# Mutating an antibody Fv against a TUDOR domain-containing protein

The target was the hypervirulence associated protein TUDOR domain-containing protein, possibly a single domain of it.

Target sequence: MSQQSQPELQEGEKVAWKFGAGKAVGHVDHKLTEPTKVGSRTYKASEENPKYLVQSDKSGGKAAHNPDKLEKLED

Starting Fv, with each chain numbered sequentially: VH: QVQLKESGPGLVAPSQSLSITCTVSGFSLTNYDINWVRQPPEKGLEWLGMIDSDGDTIYNSALKSRLSITKDNSKSQVFLKMNSLQTDDTARYYCAMESISRELQYWGQGTLVTVSA VL: NIMMTQSPSSLAVSAGEKVTMSCKSSQSLDQNPEVVGPLAWYQQKPGQSPKLLIYWVSNRESGVPDRFTGSGSGTDFTLTINSVQTEDLAVYYCHQSLYEVTFGGGTKLEIK

This is the structural model for those sequences.
């Protein structure tokens, strides 16, 4: 069953994600459609299973997340 | 419209187990976390634990040996089980939806559980 | 485990007055640089379920009147009601979500 798509996230969009029990806020850096190394970790993104690289507004740290783990924030 | 509704046994004897079902509508359990919170009569709120969209759980460390939270995504149901009940487990039990951009945004009306001989 | 202490435990004011209530955590809520302010406020009117008022320290939930403001950082947080209305009769709970979730003991607001 195909998932009904949400709007694709754009570069620079403000997003939130879970960080442990807490919440982090940052911005989308870009979409990943192939295996990508970020710091010491490799994220297994593909065209079929894309991820988004995000950057924390507070720490500047980067990580990749599946689209369903990110929520677009307004303003 | 987001709704959560708890259904429980009402009255439970001491030393027995509690099972409560939270039935949700208006959202998918694959996208949101469900938290359990209880409130003894005329007292404050106590967080019990949560189950995330992936089915992973976090429990209140003081209660974790007695708690089990599970879910059935296809039935839109979340289950709380608590073992070894005592009278001080008497409370109104709530389930609440946690969204990524909010905290406990939507709450059920709660179900009263009385632990009495 | 982070303890949350609310004060006062109760207060009574006349409609139109300004109310300030305190929530203090046993540890700083700023200690994790990845986490936004993990502090929320809930309103529980008599006979009702709690309702989210303020999330992430100072953001009002949809439909919450602008007379409600949240502020604070570190260990010290405040909920302010600028001009109390009769419908604001409730118990107000703070809650932290840095690691485990814990609630404060509540502040009961009564209207004279």
């Amino acid at each position: 069953m195909s998932q009904q798509s949400q709007p694709e996230l754009q570069e620079g969009e403000k997003v939130a994600w879970k960080f442990g029990a807490g919440k982090a806020v940052g911005h989308v850096d870009h979409k990943l459609t192939e295996p990508t190394k970020v710091g010491s970790r490799t994220y297994k993104a593909s065209e079929e299973n894309p991820k988004y690289l995000v950057q924390s507004d507070k720490s500047g740290g980067k990580a990749a997340h599946n689209p369903d783990k990110l929520e677009k924030l307004e303003d | 419209q987001v709704q959560l509704k708890e259904s429980g046994p009402g009255l439970v004897a001491p030393s027995q187990s509690l099972s409560i079902t939270c039935t949700v509508s208006g959202f998918s359990l694959t996208n949101y976390d469900i938290n359990w919170v209880r409130q003894p009569p005329e007292k404050g709120l106590e967080w019990l634990g949560m189950i995330d969209s992936d089915g992973d759980t976090i429990y209140n460390s003081a209660l974790k040996s007695r708690l089990s939270i599970t879910k059935d995504n296809s039935k839109s149901q979340v289950f709380l089980k608590m073992n070894s009940l005592q009278t001080d487990d008497t409370a109104r039990y709530y389930c609440a939806m946690e969204s990524i951009s909010r905290e406990l945004q939507y709450w059920g009306q709660g179900t009263l559980v009385t632990v009495s001989a | 485990n982070i303890m949350m202490t609310q004060s006062p435990s109760s207060l009574a004011v006349s409609a139109g007055e300004k109310v300030t209530m305190s929530c203090k955590s046993s540890q700083s809520l700023d200690q994790n640089p990845e986490v936004v302010g993990p502090l929320a406020w809930y309103q529980q009117k008599p006979g009702q379920s709690p309702k989210l008022l303020i999330y992430w320290v100072s953001n009002r939930e949809s439909g919450v009147p602008d007379r409600f403001t949240g502020s604070g950082s570190g260990t010290d947080f405040t909920l302010t009601i600028n001009s109390v209305q009769t419908e604001d009769l409730a118990v107000y709970y703070c809650h932290q979500s840095l690691y485990e979730v814990t609630f404060g003991g509540g502040t009961k607001l009564e209207i004279k």

All structures and changes in binding described here were predicted by computer, and none was measured experimentally.

Mutant 1. Heavy R102I and E103P with light E34Y were predicted to be severely damaging. In the parent, heavy Arg102 made a backbone hydrogen bond with target Lys23, which heavy Glu103 only grazed. Light Glu34 lay against target Phe19 and hydrogen-bonded to target Ser56 and Ser59. The mutant could not be placed reliably on the target, so its contacts gave no clue to the cause. The starting design remained the parent.

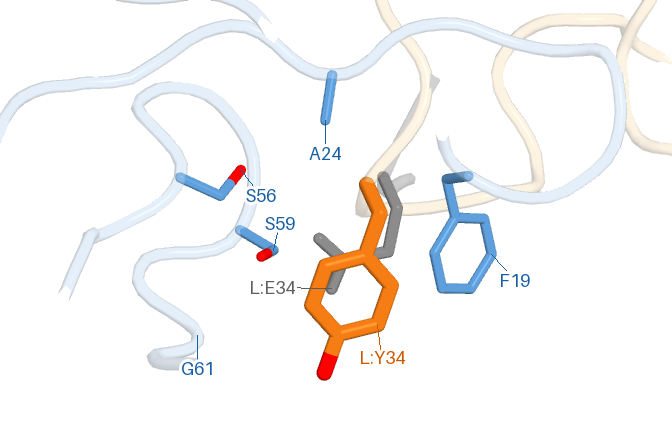
Light E34Y near target Phe19, Ser56 and Ser59, with the old side chain in gray, the new one in orange and target residues in blue. Dashes in these pictures mark polar contacts in a single prediction; the text counts only contacts that most of the models share.

Mutant 2. Combining heavy S101W with light S97Y was also predicted to be very damaging. Heavy Ser101 had hydrogen-bonded to target Glu71 through both backbone and side chain, while light Ser97 brushed target Ala21 and Gly22. No dependable pose emerged. Replacing small serines with aromatic rings may have crowded either site, and tryptophan lacked the hydroxyl that suited the glutamate. Neither mutation was kept.

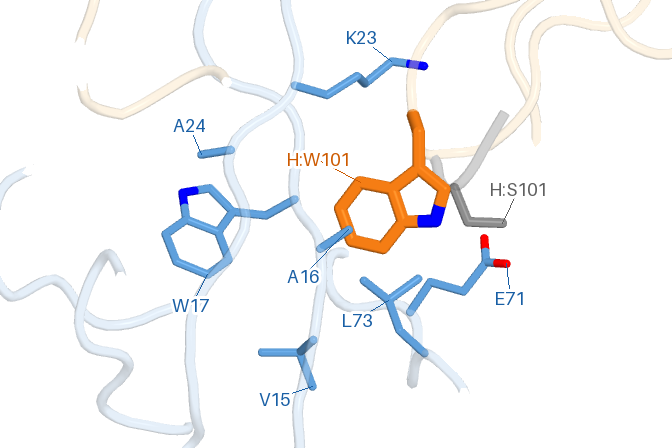
Heavy S101W, overlaid on the parent's pose, near target Trp17, Lys23 and Glu71.

Mutant 3. Heavy S53Q and light W56I together had a strongly damaging predicted effect. The parent's heavy Ser53 hydrogen-bonded to target Lys69, and its light Trp56 covered target Lys23, Val25 and Leu73. The mutant's position was uncertain. Isoleucine probably could not span that largely nonpolar patch as an indole ring did, though the longer glutamine may also have fitted poorly. The parent stayed.

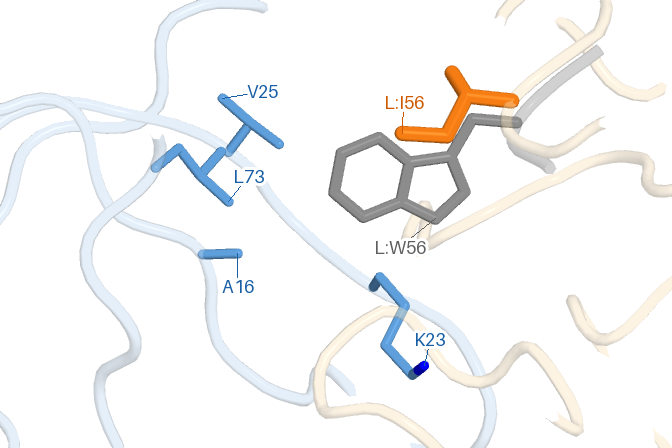
Light W56I, overlaid on the parent's pose, beside target Ala16, Lys23, Val25 and Leu73.

Mutant 4. The pairing of heavy I100W and light E34W was predicted to be damaging and was discarded. Heavy Ile100 had nestled among target Ala16, Trp17, Lys69 and Glu71, a site that may have been too tight for tryptophan. At light 34, tryptophan removed the carboxylate that bonded to the target serines. Without a trustworthy pose, both explanations remained tentative.

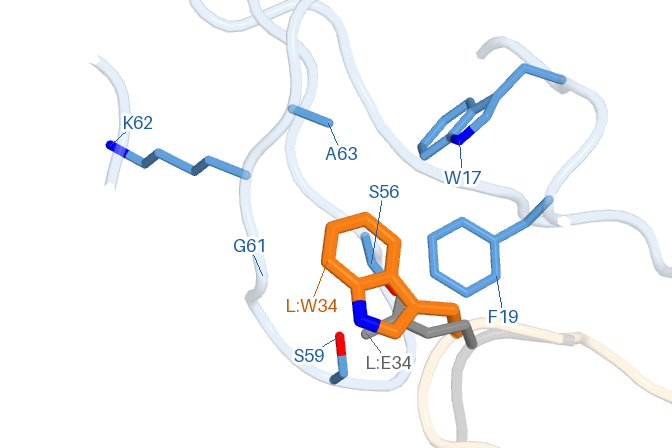
Light E34W with target Trp17, Phe19, Ser56 and Ser59.

Mutant 5. Heavy E103P with light N32H was predicted to be advantageous. Light Asn32 had hardly reached target Phe19, whereas histidine packed against it and made a backbone hydrogen bond with target Lys58. Heavy Pro103, like the glutamate, only skimmed target Lys23. Elsewhere, light Asp30 gained a backbone bond with target Lys58, and heavy Ile58 settled onto target Gly20 and Ala21. Some contact with target Glu71 and Lys23 was lost. Ring-to-ring packing on the phenylalanine was a plausible source of the gain, although proline might have helped by stiffening CDR-H3. This mutant became the parent.

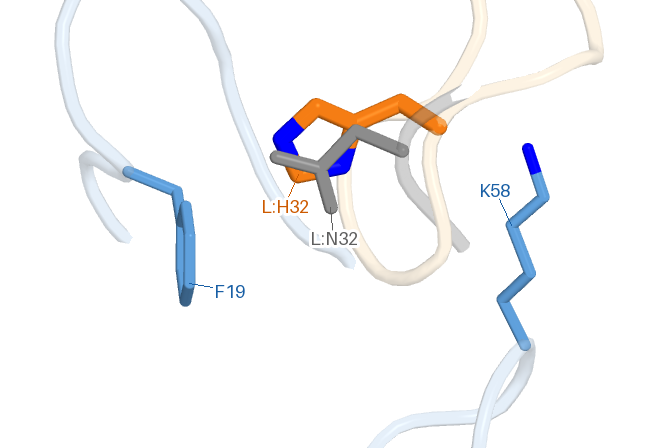
Light N32H beside target Phe19 and Lys58.

Mutant 6. For heavy Q105L plus light S97K, the prediction was severely damaging, and the parent was retained. Heavy Gln105 had no stable contact with the target, and light Ser97 sat at the edge of target Ala21 and Gly22. A long, positive lysine may have been unwelcome so near target Lys23, but there was no reliable pose to confirm this.

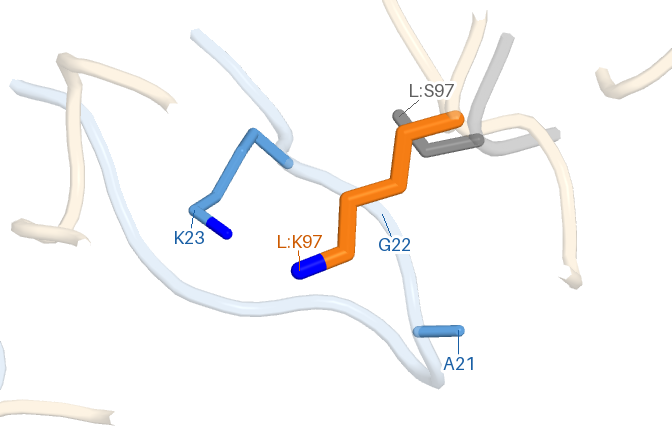
Light S97K near target Ala21, Gly22 and Lys23.

Mutant 7. Heavy D54N and I100R with light Y99L were predicted to be highly damaging. Heavy Asn54 reduced a salt bridge with target Lys69 to a neutral hydrogen bond. Heavy Arg100 bonded to the target backbone at Asp68 and Lys69, but gave up isoleucine's packing on target Ala16 and Leu70 and brought a positive charge close to that same lysine. Light Leu99 grazed target Ala21 as tyrosine had. Removing a negative charge and adding a positive one around target Lys69 probably outweighed the new hydrogen bonds. All three mutations were dropped.

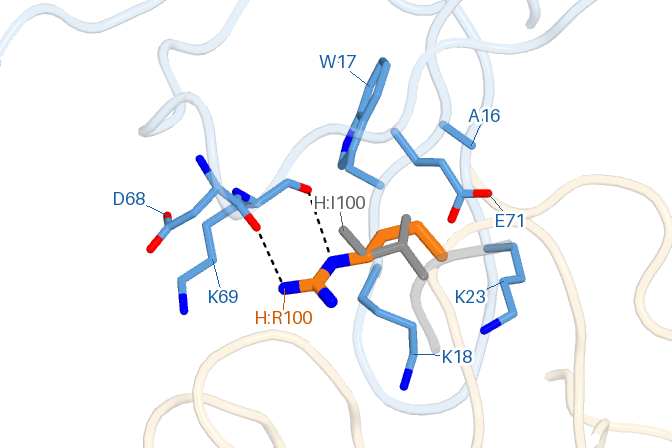
Heavy I100R among target Ala16, Trp17, Asp68, Lys69 and Glu71.

Mutant 8. Light E34K and V35F were jointly predicted to be very damaging, leaving the parent unchanged. Light Val35 had fitted against target Phe19 and Gly22, with a backbone bond to target Lys58. Phenylalanine may have been too large there, while lysine at light 34 reversed a charge near target Lys58 and could not accept hydrogen bonds from the target serines. No convincing pose was found.

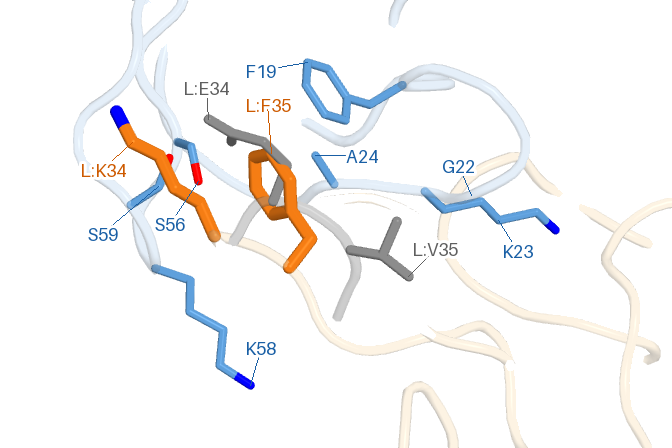
Light V35F and E34K near target Phe19, Gly22, Ser56, Lys58 and Ser59.

Mutant 9. An advantageous effect was predicted for heavy S53T with heavy R102I. Threonine preserved serine's hydrogen bond to target Lys69. Heavy Arg102 had only brushed target Lys23 and Glu71 in this parent, and isoleucine made no lasting contact. Heavy Ile100 gained packing on target Lys18, and light Val36 on target Ala24. Removing a positive charge from a loop facing several lysines may have helped, but the two mutations were not separated. Both passed into the new parent.

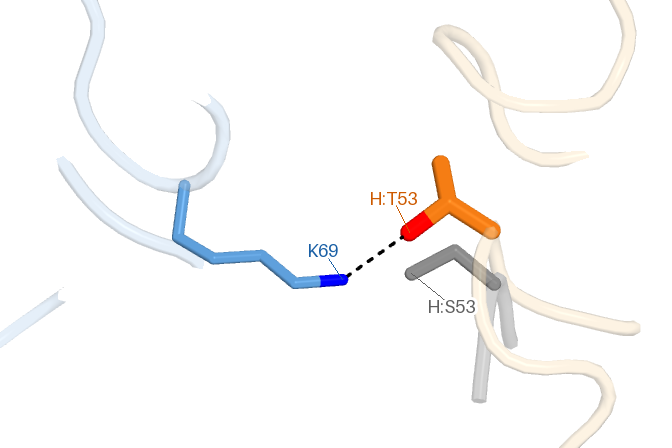
Heavy S53T beside target Lys69.

Mutant 10. Heavy S99W with light E34L was predicted to be damaging. Heavy Trp99 packed on target Glu71, which serine had scarcely touched. Light Leu34 still lay against target Phe19 but lost the hydrogen bonds to target Ser56 and Ser59, with no packing on them in exchange. Heavy Ile100 also slipped off target Lys69, and heavy Ile58 off target Ala21. New backbone bonds from light Val36 and Gly37 to target Lys23 apparently did not compensate, and the parent stood.

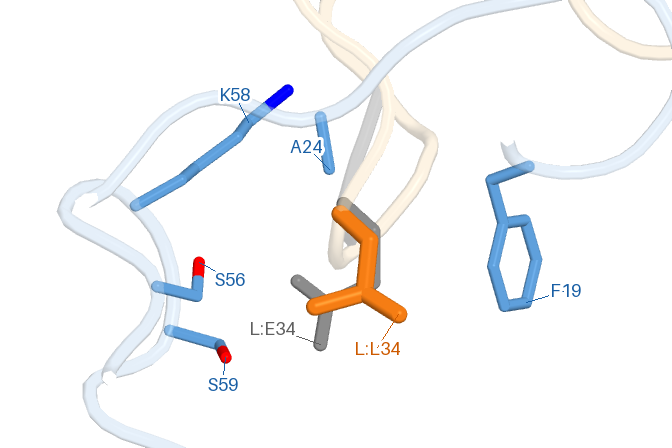
Light E34L with target Phe19, Ser56, Lys58 and Ser59.

Mutant 11. The combination of heavy I100V and light S97K was predicted to be severely damaging and was not kept. Heavy Ile100 had contacted target Ala16 to Lys18 and Lys69 to Glu71, so even the slightly shorter valine might have left a gap. However, no credible pose emerged, and light S97K had also been present in mutant 6, so valine could not be singled out.

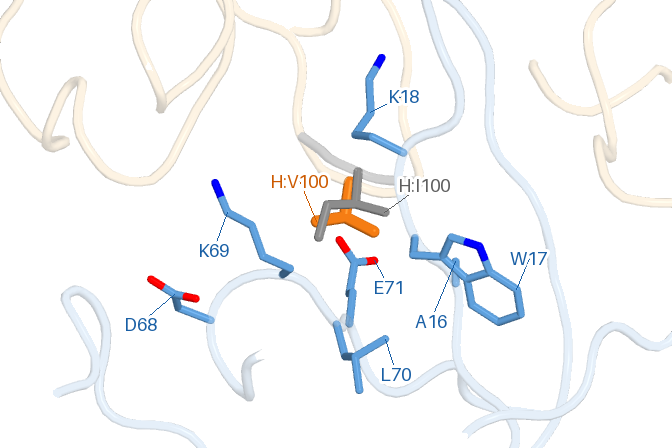
Heavy I100V, overlaid on the parent's pose, among target Ala16, Trp17, Lys18, Lys69, Leu70 and Glu71.

Mutant 12. Light V35L and S97T were predicted to be strongly damaging. Light Leu35 kept valine's contacts and also reached target Lys23, while light Thr97 grazed target Ala21 and Gly22 as before. Heavy Met50 lost its packing on target Ala21. These small shifts did not explain so large an effect, although added bulk around the target's glycine-rich turn was a possibility. The parent was kept.

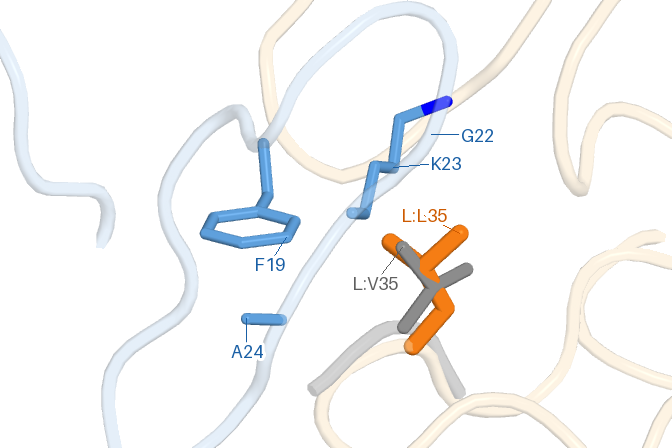
Light V35L beside target Phe19, Gly22 and Lys23.

Mutant 13. Heavy T53R together with light Y99D was likewise predicted to be very damaging and was set aside. Arginine replaced a hydroxyl bonded to target Lys69 with a long side chain likely to repel it. Aspartate replaced a ring that only lightly met target Ala21 but might have supported the antibody's own loops. The mutant's placement was too uncertain to distinguish these effects.

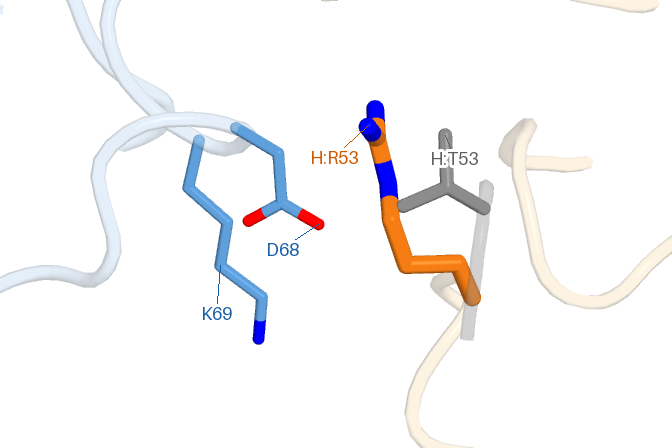
Heavy T53R near target Asp68 and Lys69.

Mutant 14. A damaging effect was predicted for heavy N31L with light P33H. Heavy Asn31 had packed on target Gln3, whereas leucine merely brushed target Asp68. Light His33 stayed at the fringe of target Lys58 and Ser59, but light Val36 lost its packing on target Ala24 and Lys58. Losing the proline may have loosened CDR-L1. The parent did not change.

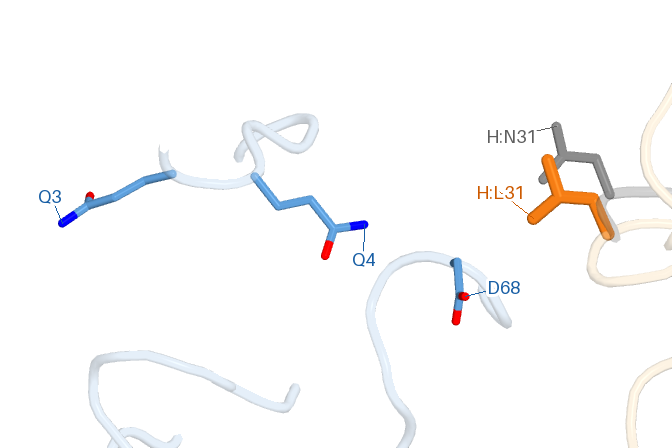
Heavy N31L with target Gln3, Gln4 and Asp68.

Mutant 15. Heavy Q105I with light E34Y and N59T was predicted to be advantageous, and became the parent. Light Tyr34 traded glutamate's hydrogen bonds for packing across target Phe19, Ser56 and Ser59. Neither heavy 105 nor light 59 made steady target contact before or after. Heavy Glu98 gained a salt bridge, and heavy Ser99 a backbone bond, with target Lys23, while light Trp56 moved off that lysine and packing on target Lys18 and Ala24 was reduced. Tyrosine may have covered the serines better than leucine had, but it was never tested alone. Notably, all three mutations of mutant 1 were now present, so their predicted effect depended on the surrounding sequence.

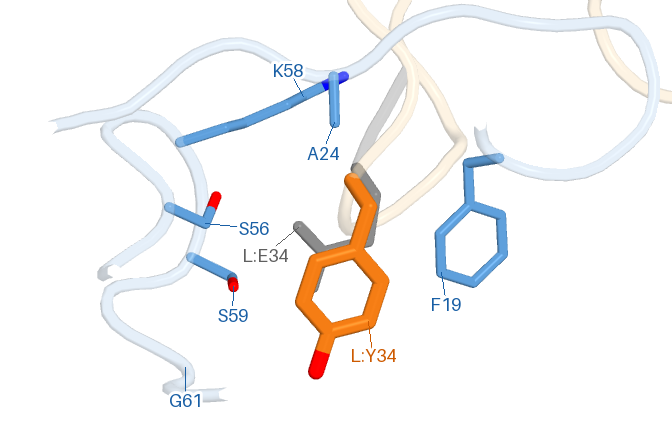
Light E34Y against target Phe19, Ser56, Lys58 and Ser59.

Mutant 15 was the best design overall, with a confidently modelled interface and far better predicted binding than the start. It carried heavy S53T, R102I, E103P and Q105I, and light N32H, E34Y and N59T.

Final sequence: VH: QVQLKESGPGLVAPSQSLSITCTVSGFSLTNYDINWVRQPPEKGLEWLGMIDTDGDTIYNSALKSRLSITKDNSKSQVFLKMNSLQTDDTARYYCAMESISIPLIYWGQGTLVTVSA VL: NIMMTQSPSSLAVSAGEKVTMSCKSSQSLDQHPYVVGPLAWYQQKPGQSPKLLIYWVSTRESGVPDRFTGSGSGTDFTLTINSVQTEDLAVYYCHQSLYEVTFGGGTKLEIK

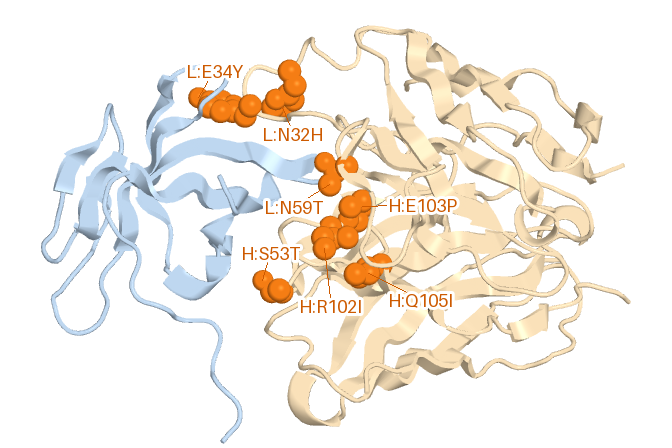
The whole final complex, with the target in pale blue, the binder in pale orange and the side chains that differ from the start as orange spheres.

The predictions favored a binder that met the target's lysines with acidic or small polar side chains: heavy Asp33 and Glu98 at target Lys18, heavy Glu98 at target Lys23, and heavy Thr53 and Asp54 at target Lys69. They also favored isoleucine at heavy 100, between target Trp17 and Leu70, and serine at heavy 101, bonded to target Glu71. Light His32, Tyr34 and Val35 supplied rings and a compact branch around target Phe19, while light Trp56 provided a broad face for target Ala16, Val25 and Leu73. Target Ala21 and Gly22 were met by heavy Met50 and Ile58 and by the backbone of a small light Ser97.

Because mutations always came in groups, the warnings are inferences. The predictions argued against adding positive charge near the target's lysines, enlarging light Val35 or Ser97, shrinking light Trp56, replacing heavy Ile100, or putting anything much larger than threonine at heavy 53.